Antibody recognition of a SelB winged-helix domain

A helical tyrosine with two basic neighbors, an arginine and a lysine, marks the site studied here. It belongs to the elongation factor SelB fourth winged-helix domain-containing protein from a Chloroflexota bacterium, and the sequence shown may be one domain of it. The binder was an antibody Fv. All structures and binding outcomes below were computed; none was measured in an experiment. Numbering runs sequentially along each chain.

Target: MRVSDGVAFTTDAYREMAERVSAHIRANGSVTLAEVRDILSTSRKYSQALLEHMDAERITRRVGDARVLRRG

Starting binder, heavy then light chain: VH: QVQLQESGPGLVKPSETLSVTCTVSGGSIDLRKQSYGWIRQPPGKGLEWIGSIGEFGATIYNPSLKSRVTISVDTSKNQFSLKLSSVTAADTAVYYCARGRRVYDDSTGFTDGSFLFHWGQGTLVTVSS VL: DIQMTQSPSTLSASVGDSVTITCRASQSINNELAWYQQKPGKAPKLLIYKASSLQSGVPSRFSGSGSGTEFTLTISSLQPDDFATYYCQQDYGLFSTFGQGTKLEIK

A model of the two together, with the target as the first chain:
């Protein structure tokens, strides 16, 4: 699963990570990069790559230093 | 103690695919704890990072090489591999594999990046007609 | 992307001297800088990680300092064995990068 130019995850890993982040946003309204790092127990760089790809797929959008789910 | 050894073709013709394999011994490949990278060095020139594979099986590639790079792991053989497609003479280099890890510190936690504690000895790949 | 710039490109010094090599990052990498030594025909060897942490087995005459965007490697009391090329590296950003290298020549 290619998430940006030069970055790829396995398709199963992407699906699981994206669902965990989306579930957090549904419960709490938003997610920060620091919260994604905690949710996934991973580094800032992989968290950022995931969020940027979720933005590009119109799952999330940036609001200040956080992300929210994109309507529609 | 962990050792890395590159195995490559020596000579590759232009436009073909360059393939190098790194065999890990003295320990198992564990992508949850460690990252595995490829670095190259054209003769007489500096080090260039090619890409790495790490957590979640994530691969990260040098944007200057764009989509020409594929890094993969075969855990049953304890190997990870590099493929570089559509090569030219500019891809002539010594190819190194390396193993890194993030470093823990009580005051700051884990680093975001990895540091390359183990390197293979390198293998020269020449691209020539 | 984060670019790493080393200075100087070549440095000449005598045995017993102290030398300093500088590495600058185009944006902050906190303290996540590594220094490697490479001798001709050999693979690079990790000297310093996290800007100032000395790797096991590396002589204490090697030291590193800095944070943010400016970092130094200092080699005190140069020995003949210190003739080599030195590289800095960051992996703090998404894409890892090396400095262009500093060749240390011992007179």
């Amino acid at each position: 699963m290619r998430v940006s130019d030069g970055v790829a995850f396995t398709t199963d890993a992407y699906r699981e990570m994206a669902e965990r982040v989306s579930a957090h946003i549904r419960a709490n309204g938003s997610v920060t990069l620091a919260e994604v790092r905690d949710i996934l127990s991973t580094s800032r760089k992989y968290s950022q790559a995931l969020l940027e790809h979720m933005d590009a797929e119109r799952i999330t959008r940036r609001v200040g230093d956080a992300r929210v789910l994109r309507r529609g | 103690q962990v050792q890395l050894q590159e195995s490559g073709p020596g000579l590759v013709k232009p436009s073909e695919t360059l393939s190098v394999t790194c065999t890990v011994s003295g320990g198992s490949i564990d992508l949850r704890k460690q990252s595995y990278g490829w670095i190259r060095q054209p003769p007489g020139k500096g080090l260039e990072w090619i890409g790495s594979i790490g957590e979640f099986g994530a691969t990260i590639y040098n944007p200057s090489l764009k989509s020409r790079v594929t890094i993969s792991v075969d855990t049953s053989k304890n190997q990870f591999s590099l493929k570089l497609s559509s090569v030219t003479a500019a891809d002539t280099a010594v190819y190194y594999c390396a193993r890194g890890r993030r470093v823990y510190d009580d005051s700051t936690g884990f680093t975001d990046g990895s540091f390359l504690f183990h390197w293979g000895q390198g293998t020269l790949v020449t691209v020539s007609s | 992307d984060i670019q790493m710039t080393q200075s100087p490109s070549t440095l000449s010094a005598s045995v017993g001297d102290s030398v300093t090599i500088t590495c600058r990052a185009s944006q902050s990498i906190n303290n996540e800088l590594a220094w490697y030594q490479q001798k001709p025909g050999k693979a690079p060897k990790l000297l310093i990680y996290k800007a100032s942490s000395l790797q096991s087995g590396v002589p204490s005459r090697f030291s590193g300092s800095g944070s943010g965007t400016e970092f130094t490697l200092t080699i005190s009391s140069l020995q003949p064995d210190d003739f080599a090329t030195y590289y800095c590296q960051q992996d703090y950003g998404l894409f890892s990068t090396f400095g262009q290298g500093t060749k240390l020549e011992i007179k």

The tyrosine is Y46, preceded by R44 and K45. Beside it lie the apolar side chains of M17 and L40, the polar pair T42 and S43, and a loop running from V3 to F9. The heavy chain approached mainly through its second and third CDR loops, the light chain through its third. Each mutant was built on the running best and compared with it.

1. The first edit was F to L at heavy-chain position 56, in CDR-H2, where the phenylalanine had contacted target F9, M17 and T42. Were the binder to take on this edit, the predicted result would be an improvement in binding, and the mutant became the running best. L56 gave up F9 but reached M17, L40, T42 and Y46. A flexible apolar side chain probably suited this mixed patch better than a flat ring.

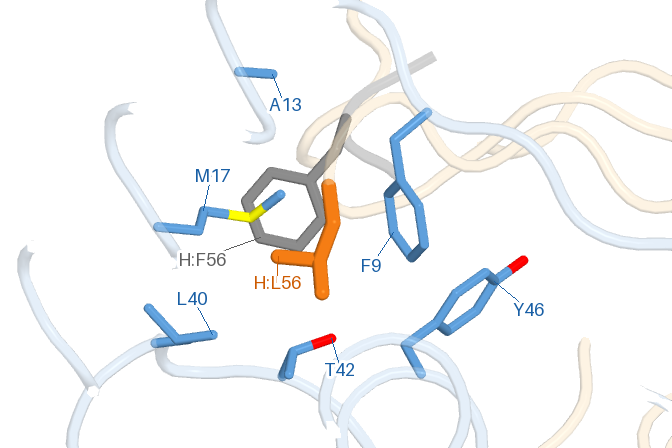
Heavy-chain F to L at position 56 beside target F9, A13, M17, L40, T42 and Y46, with the old side chain gray, the new one orange and the target's residues blue. These views use one predicted model apiece and draw its polar contacts as dashes; only those that persist from model to model count as bonds in the text.

2. Four edits came together: heavy-chain G to I at position 54 and L to D at position 56, with light-chain G to D at position 93 and F to W at position 95. G54 had only grazed Y46, L56 held its apolar patch, G93 made a backbone hydrogen bond to K45, and F95 lay against G6. With these edits, the binder was predicted to grip the target worse, so the running best stood. The model gave no placement reliable enough to read new contacts. Burying a charged aspartate among M17 and L40 was a likely cost, though the edits cannot be separated.

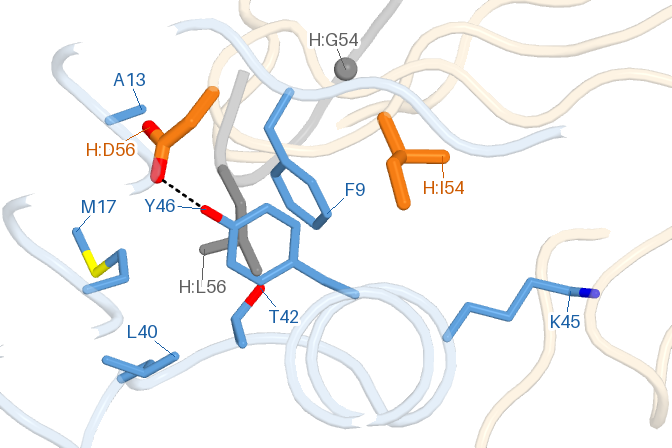
Heavy-chain G to I at position 54 and L to D at position 56 near target F9, A13, M17, L40, T42, K45 and Y46.

3. Next came E to Q at heavy-chain position 55, where the glutamate had hydrogen-bonded to T42 and lain against Y46. The edit is worth a look because it was predicted to impair binding, and it was not kept. Q55 bonded to T42 and to the backbone of S41, but left Y46, while neighboring L56 lost L40, T42 and Y46. The lost apolar contact probably outweighed the added hydrogen bond.

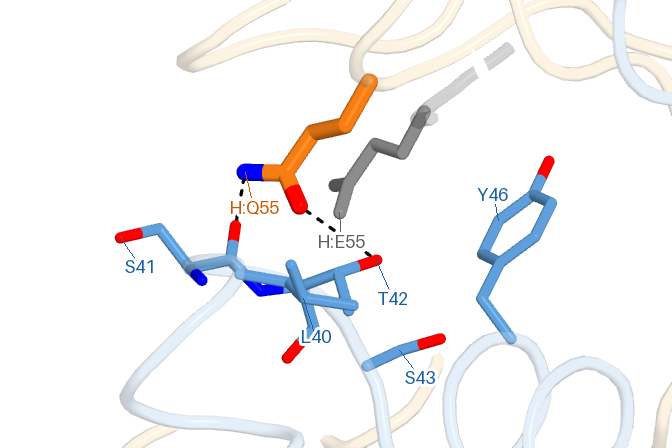
Heavy-chain E to Q at position 55 with target L40, S41, T42, S43 and Y46.

4. This mutant combined heavy-chain L to K at position 56 and G to K at position 57 with light-chain Y to F at position 92 and F to L at position 95. L56 filled the apolar patch, G57 brushed A8, F9 and T10, Y92 made a backbone hydrogen bond to R44, and F95 touched G6. The consequence for complex formation was a large predicted loss, and the running best was unchanged. No dependable contacts could be read. A charged lysine was probably a poor substitute for leucine against M17 and L40, but the shares of blame are unknown.

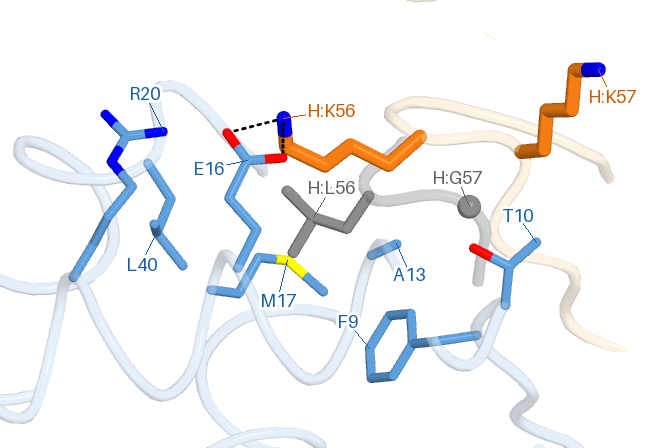
Heavy-chain L to K at position 56 and G to K at position 57 facing target F9, T10, A13, E16, M17, R20 and L40.

5. Heavy-chain position 55 was edited again, this time E to I, replacing the side chain that bonded to T42 and touched Y46. Adding this edit should make binding much weaker, by prediction, and it was dropped. The new pose was too uncertain to interpret. Isoleucine cannot hydrogen-bond through its side chain, which probably left T42 unsatisfied.

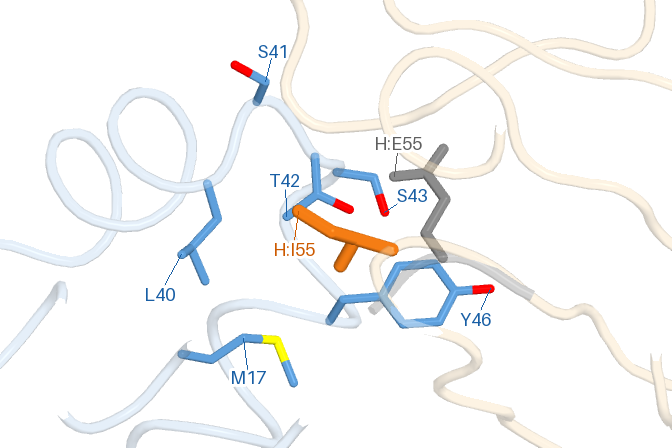
Heavy-chain E to I at position 55 near target M17, L40, S41, T42, S43 and Y46.

6. In the light chain, D became L at position 91 of CDR-L3. The aspartate had formed a salt bridge with K45 and a backbone hydrogen bond to the same residue. Entry for this mutant: a severely impaired binder, as predicted, and not carried forward. Its contacts could not be assigned with confidence. Leucine has no charge to pair with the lysine, a plausible cause of the fall.

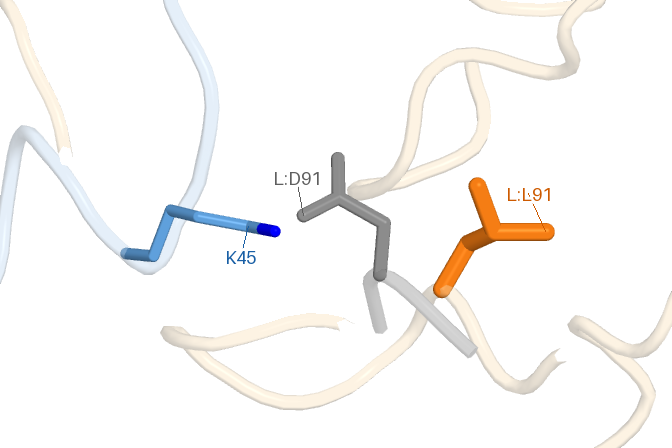
Light-chain D to L at position 91 opposite target K45.

7. Two residues along, light-chain G became I at position 93, where the glycine's backbone had hydrogen-bonded to K45. Were the binder to take on this edit, the predicted result would be a loss of binding, so the running best remained. The mutant's own pose was unreliable. The added bulk may have crowded a position that worked through its backbone.

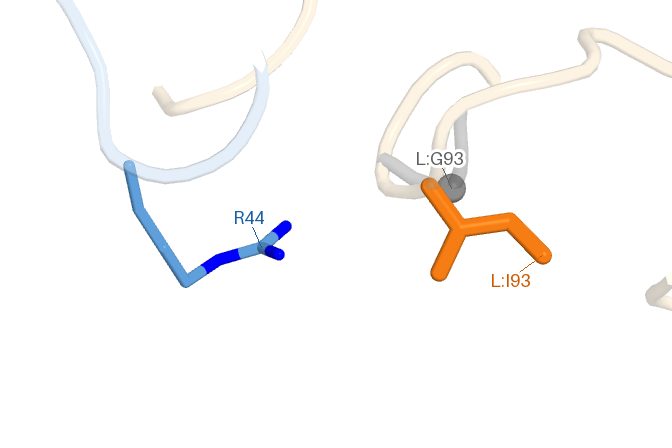
Light-chain G to I at position 93, laid onto the earlier design's pose, with target R44.

8. Heavy-chain T became V at position 59, a residue whose backbone was hydrogen-bonded to the backbone of A8. With this edit, the binder was predicted to grip the target better, and it became the running best. V59 kept the backbone bond and added side-chain contact with A8, although L56 lost L40 and G93 lost its bond to K45. Exchanging a polar group for an apolar one probably suited the alanine.

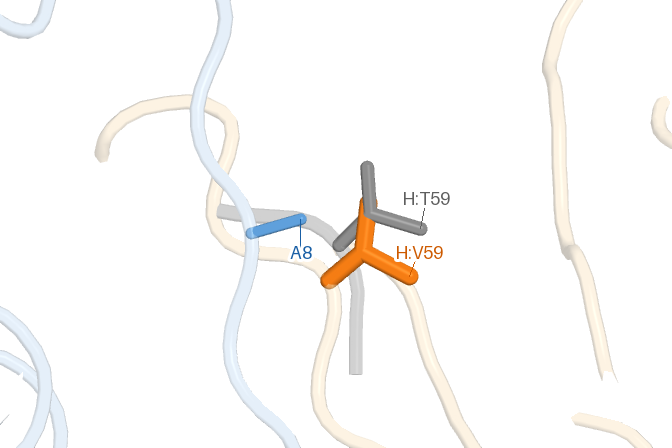
Heavy-chain T to V at position 59 beside target A8.

9. Two neighboring heavy-chain edits followed, I to L at position 60 and Y to L at position 61. I60 had made only slight contact with G6, V7, K45 and Y46; Y61 touched G6 and shared a backbone hydrogen bond with it. The pair is worth a look because it was predicted to improve binding, and it was carried forward. L60 now settled against V7, and L61 kept both links to G6. In the light chain, G93 regained its bond to K45, L94 reached K45 and F95 touched G6. Leucines probably suited this largely apolar edge, though neither was tested alone.

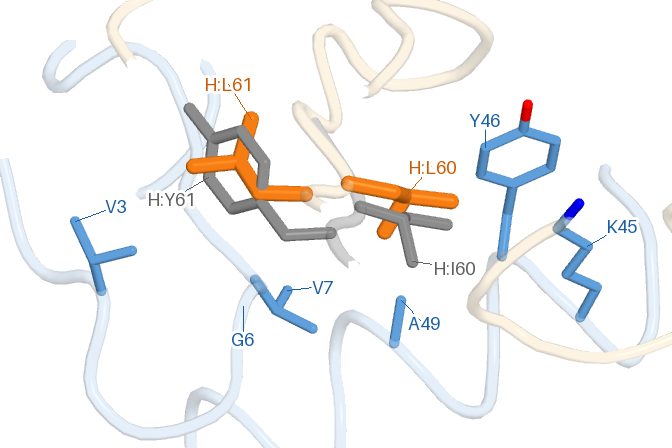
Heavy-chain I to L at position 60 and Y to L at position 61 near target V3, G6, V7, K45, Y46 and A49.

10. Four edits were joined: heavy-chain E to Q at position 55, G to M at position 57 and R to M at position 102, with light-chain Y to W at position 92. E55 held T42 and Y46, G57 skimmed A8, F9 and T10, R102 lay on S43, and Y92 contacted R44 while bonding to it through its backbone. The consequence for complex formation was a predicted gain, giving a new running best. Q55 bonded to T42, S43 and the backbone of S43 while still touching Y46. M57 and M102 made only slight contacts, and W92 kept those of Y92. The wider polar network may have helped, but no single edit can be credited.

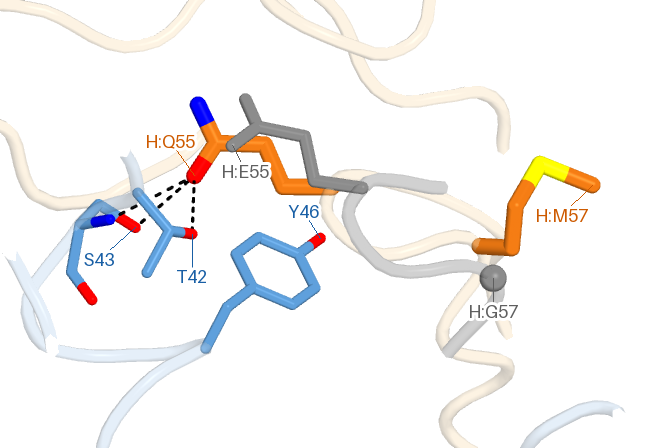
Heavy-chain E to Q at position 55 and G to M at position 57 with target T42, S43 and Y46.

11. At heavy-chain position 110, in CDR-H3, F became Q; the phenylalanine had barely met R37. Adding this edit should make binding tighter, by prediction, and it was kept. Q110 hydrogen-bonded to R37, while light-chain D91 lost its backbone bond to K45. A polar side chain was probably better company for arginine.

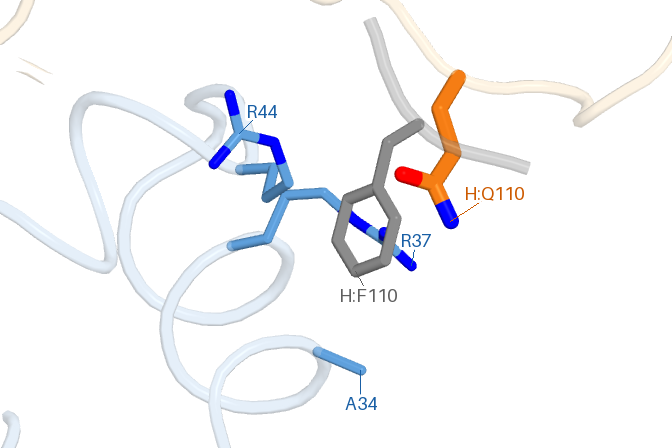
Heavy-chain F to Q at position 110 near target A34, R37 and R44.

12. Heavy-chain position 56 was returned from L to F, replacing the leucine that contacted M17, L40, T42 and Y46. Entry for this mutant: a severely impaired binder, as predicted, and the running best stood. F56 met F9, M17, L40 and T42 but not Y46; Q55 exchanged its S43 bonds for one to the backbone of S41, and V59 left A8. The ring's bulk may have disturbed its neighbors, but the contacts alone do not explain so large a fall.

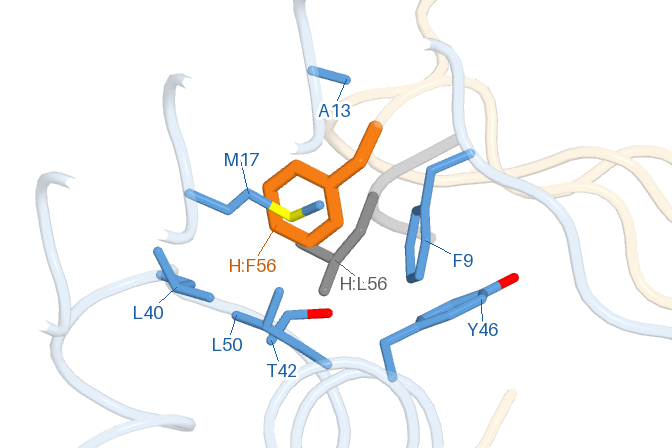
Heavy-chain L to F at position 56 among target F9, A13, M17, L40, T42, Y46 and L50.

13. This mutant carried heavy-chain G to Y at position 54 and light-chain D to K at position 91, L to F at position 94 and F to Y at position 95. G54 only skimmed Y46, D91 formed a salt bridge with K45, L94 contacted K45, Q48 and A49, and F95 touched G6 and V7. Were the binder to take on these edits, the predicted result would be a large loss of binding, and they were dropped. The interface could not be modelled confidently. Placing lysine opposite K45 probably set like charges against each other, though the other edits may also have hurt.

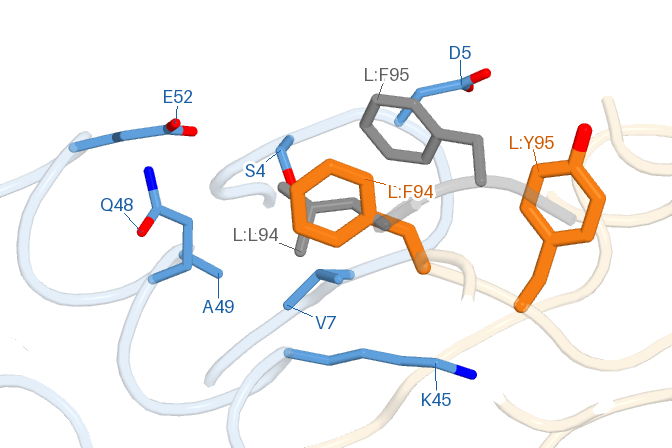
Light-chain L to F at position 94 and F to Y at position 95 near target S4, D5, V7, K45, Q48, A49 and E52.

14. Heavy-chain V to A at position 59 was paired with light-chain L to Y at position 94. V59 touched A8 and shared its backbone bond; L94 contacted K45, Q48 and A49. With both edits, the binder was predicted to grip the target worse, so neither was retained. A59 kept only the backbone bond. Y94 added V7 and E52 to its contacts and hydrogen-bonded to E52 and the backbones of Q48 and A49, while Q110 lost R37. The contacts do not settle why a richer set at position 94 came with a poorer result.

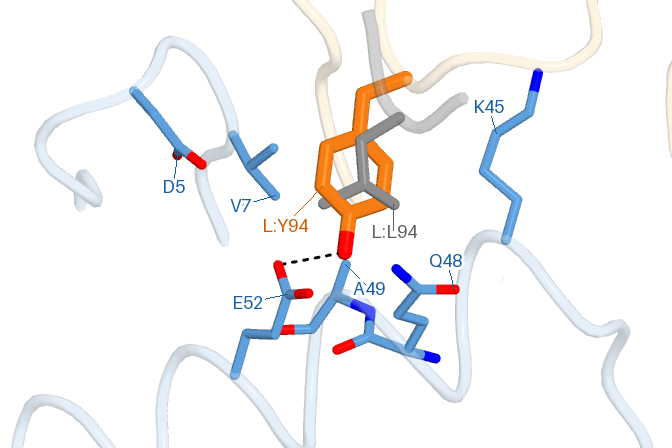
Light-chain L to Y at position 94 with target D5, V7, K45, Q48, A49 and E52.

15. Four heavy-chain edits came together: Y to W at position 36, Q to E at position 55, G to E at position 109 and D to Q at position 112. Y36 and G109 had no steady target contact, Q55 bonded to T42 and S43, and D112 held R44 through a salt bridge. The set is worth a look because it was predicted to improve binding, and it became the running best. E55 kept the bonds to T42 and S43 and the contact with Y46. Q112 exchanged its salt bridge for hydrogen bonds to R44, Q48 and the backbone of K45; W36 remained without steady contact and E109 only neared R37. The broader polar reach of Q112 may have compensated for its lost charge, but the edits were not isolated.

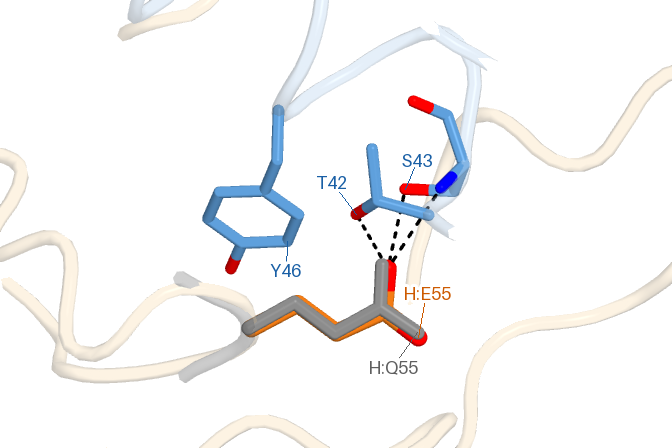
Heavy-chain Q to E at position 55 beside target T42, S43 and Y46.

16. Heavy-chain A became F at position 58, where the alanine had fitted against F9 and Y46. The consequence for complex formation was a large predicted loss, and the edit was rejected. F58 touched F9, M17, Y46, A49 and L50, yet E55 lost its bonds to S43 and L56 lost Y46. The large ring probably displaced neighbors that mattered more than its own contacts.

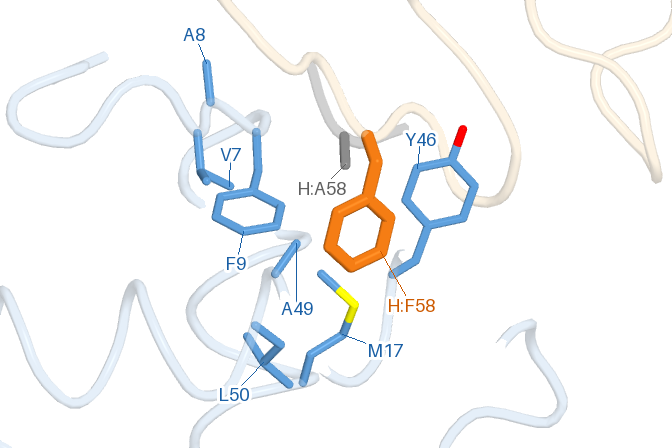
Heavy-chain A to F at position 58 among target V7, A8, F9, M17, Y46, A49 and L50.

The best design overall was therefore the mutant from paragraph 15, predicted to bind far better than the starting binder.

Best binder, heavy then light chain: VH: QVQLQESGPGLVKPSETLSVTCTVSGGSIDLRKQSWGWIRQPPGKGLEWIGSIGELMAVLLNPSLKSRVTISVDTSKNQFSLKLSSVTAADTAVYYCARGRMVYDDSTEQTQGSFLFHWGQGTLVTVSS VL: DIQMTQSPSTLSASVGDSVTITCRASQSINNELAWYQQKPGKAPKLLIYKASSLQSGVPSRFSGSGSGTEFTLTISSLQPDDFATYYCQQDWGLFSTFGQGTKLEIK

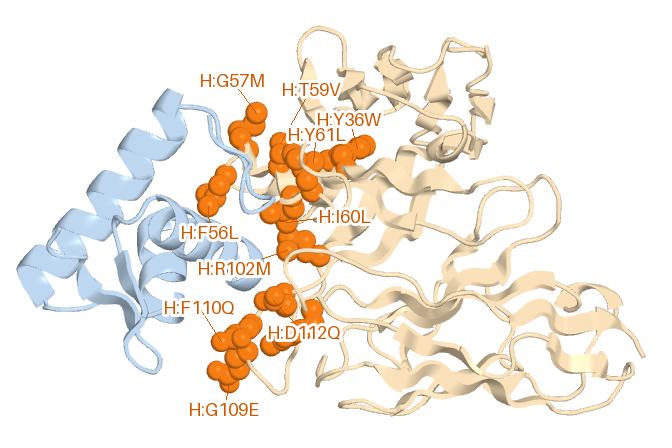
The whole complex, target pale blue and binder pale orange, with side chains that differ from the start shown as orange spheres.

For this target, the predictions favor a compact apolar center in the heavy chain. Leucine suited position 56, against M17, L40, T42 and Y46; phenylalanine did worse there in both backgrounds, and the mutants with aspartate or lysine also failed. Position 58 favored small alanine, and position 59 favored valine over threonine. Leucines at positions 60 and 61 were supported only as a pair. Position 55 called for a polar side chain facing T42 and S43: glutamate beat glutamine in the one isolated comparison, and isoleucine fared far worse.

Around the basic residues, the predictions favor an acidic D91 in the light chain to pair with K45, and glutamine at heavy-chain position 110 near R37 and R44. Glutamine at position 112 remains a promising but unisolated choice. Light-chain G93 is best left small, since its backbone meets K45. L94 and F95 are best kept for now, although their replacements were tried only in combinations. The main things to avoid are bulk at heavy-chain position 58, charge at position 56, and loss of the negative charge facing K45. More contacts did not reliably mean better predicted binding.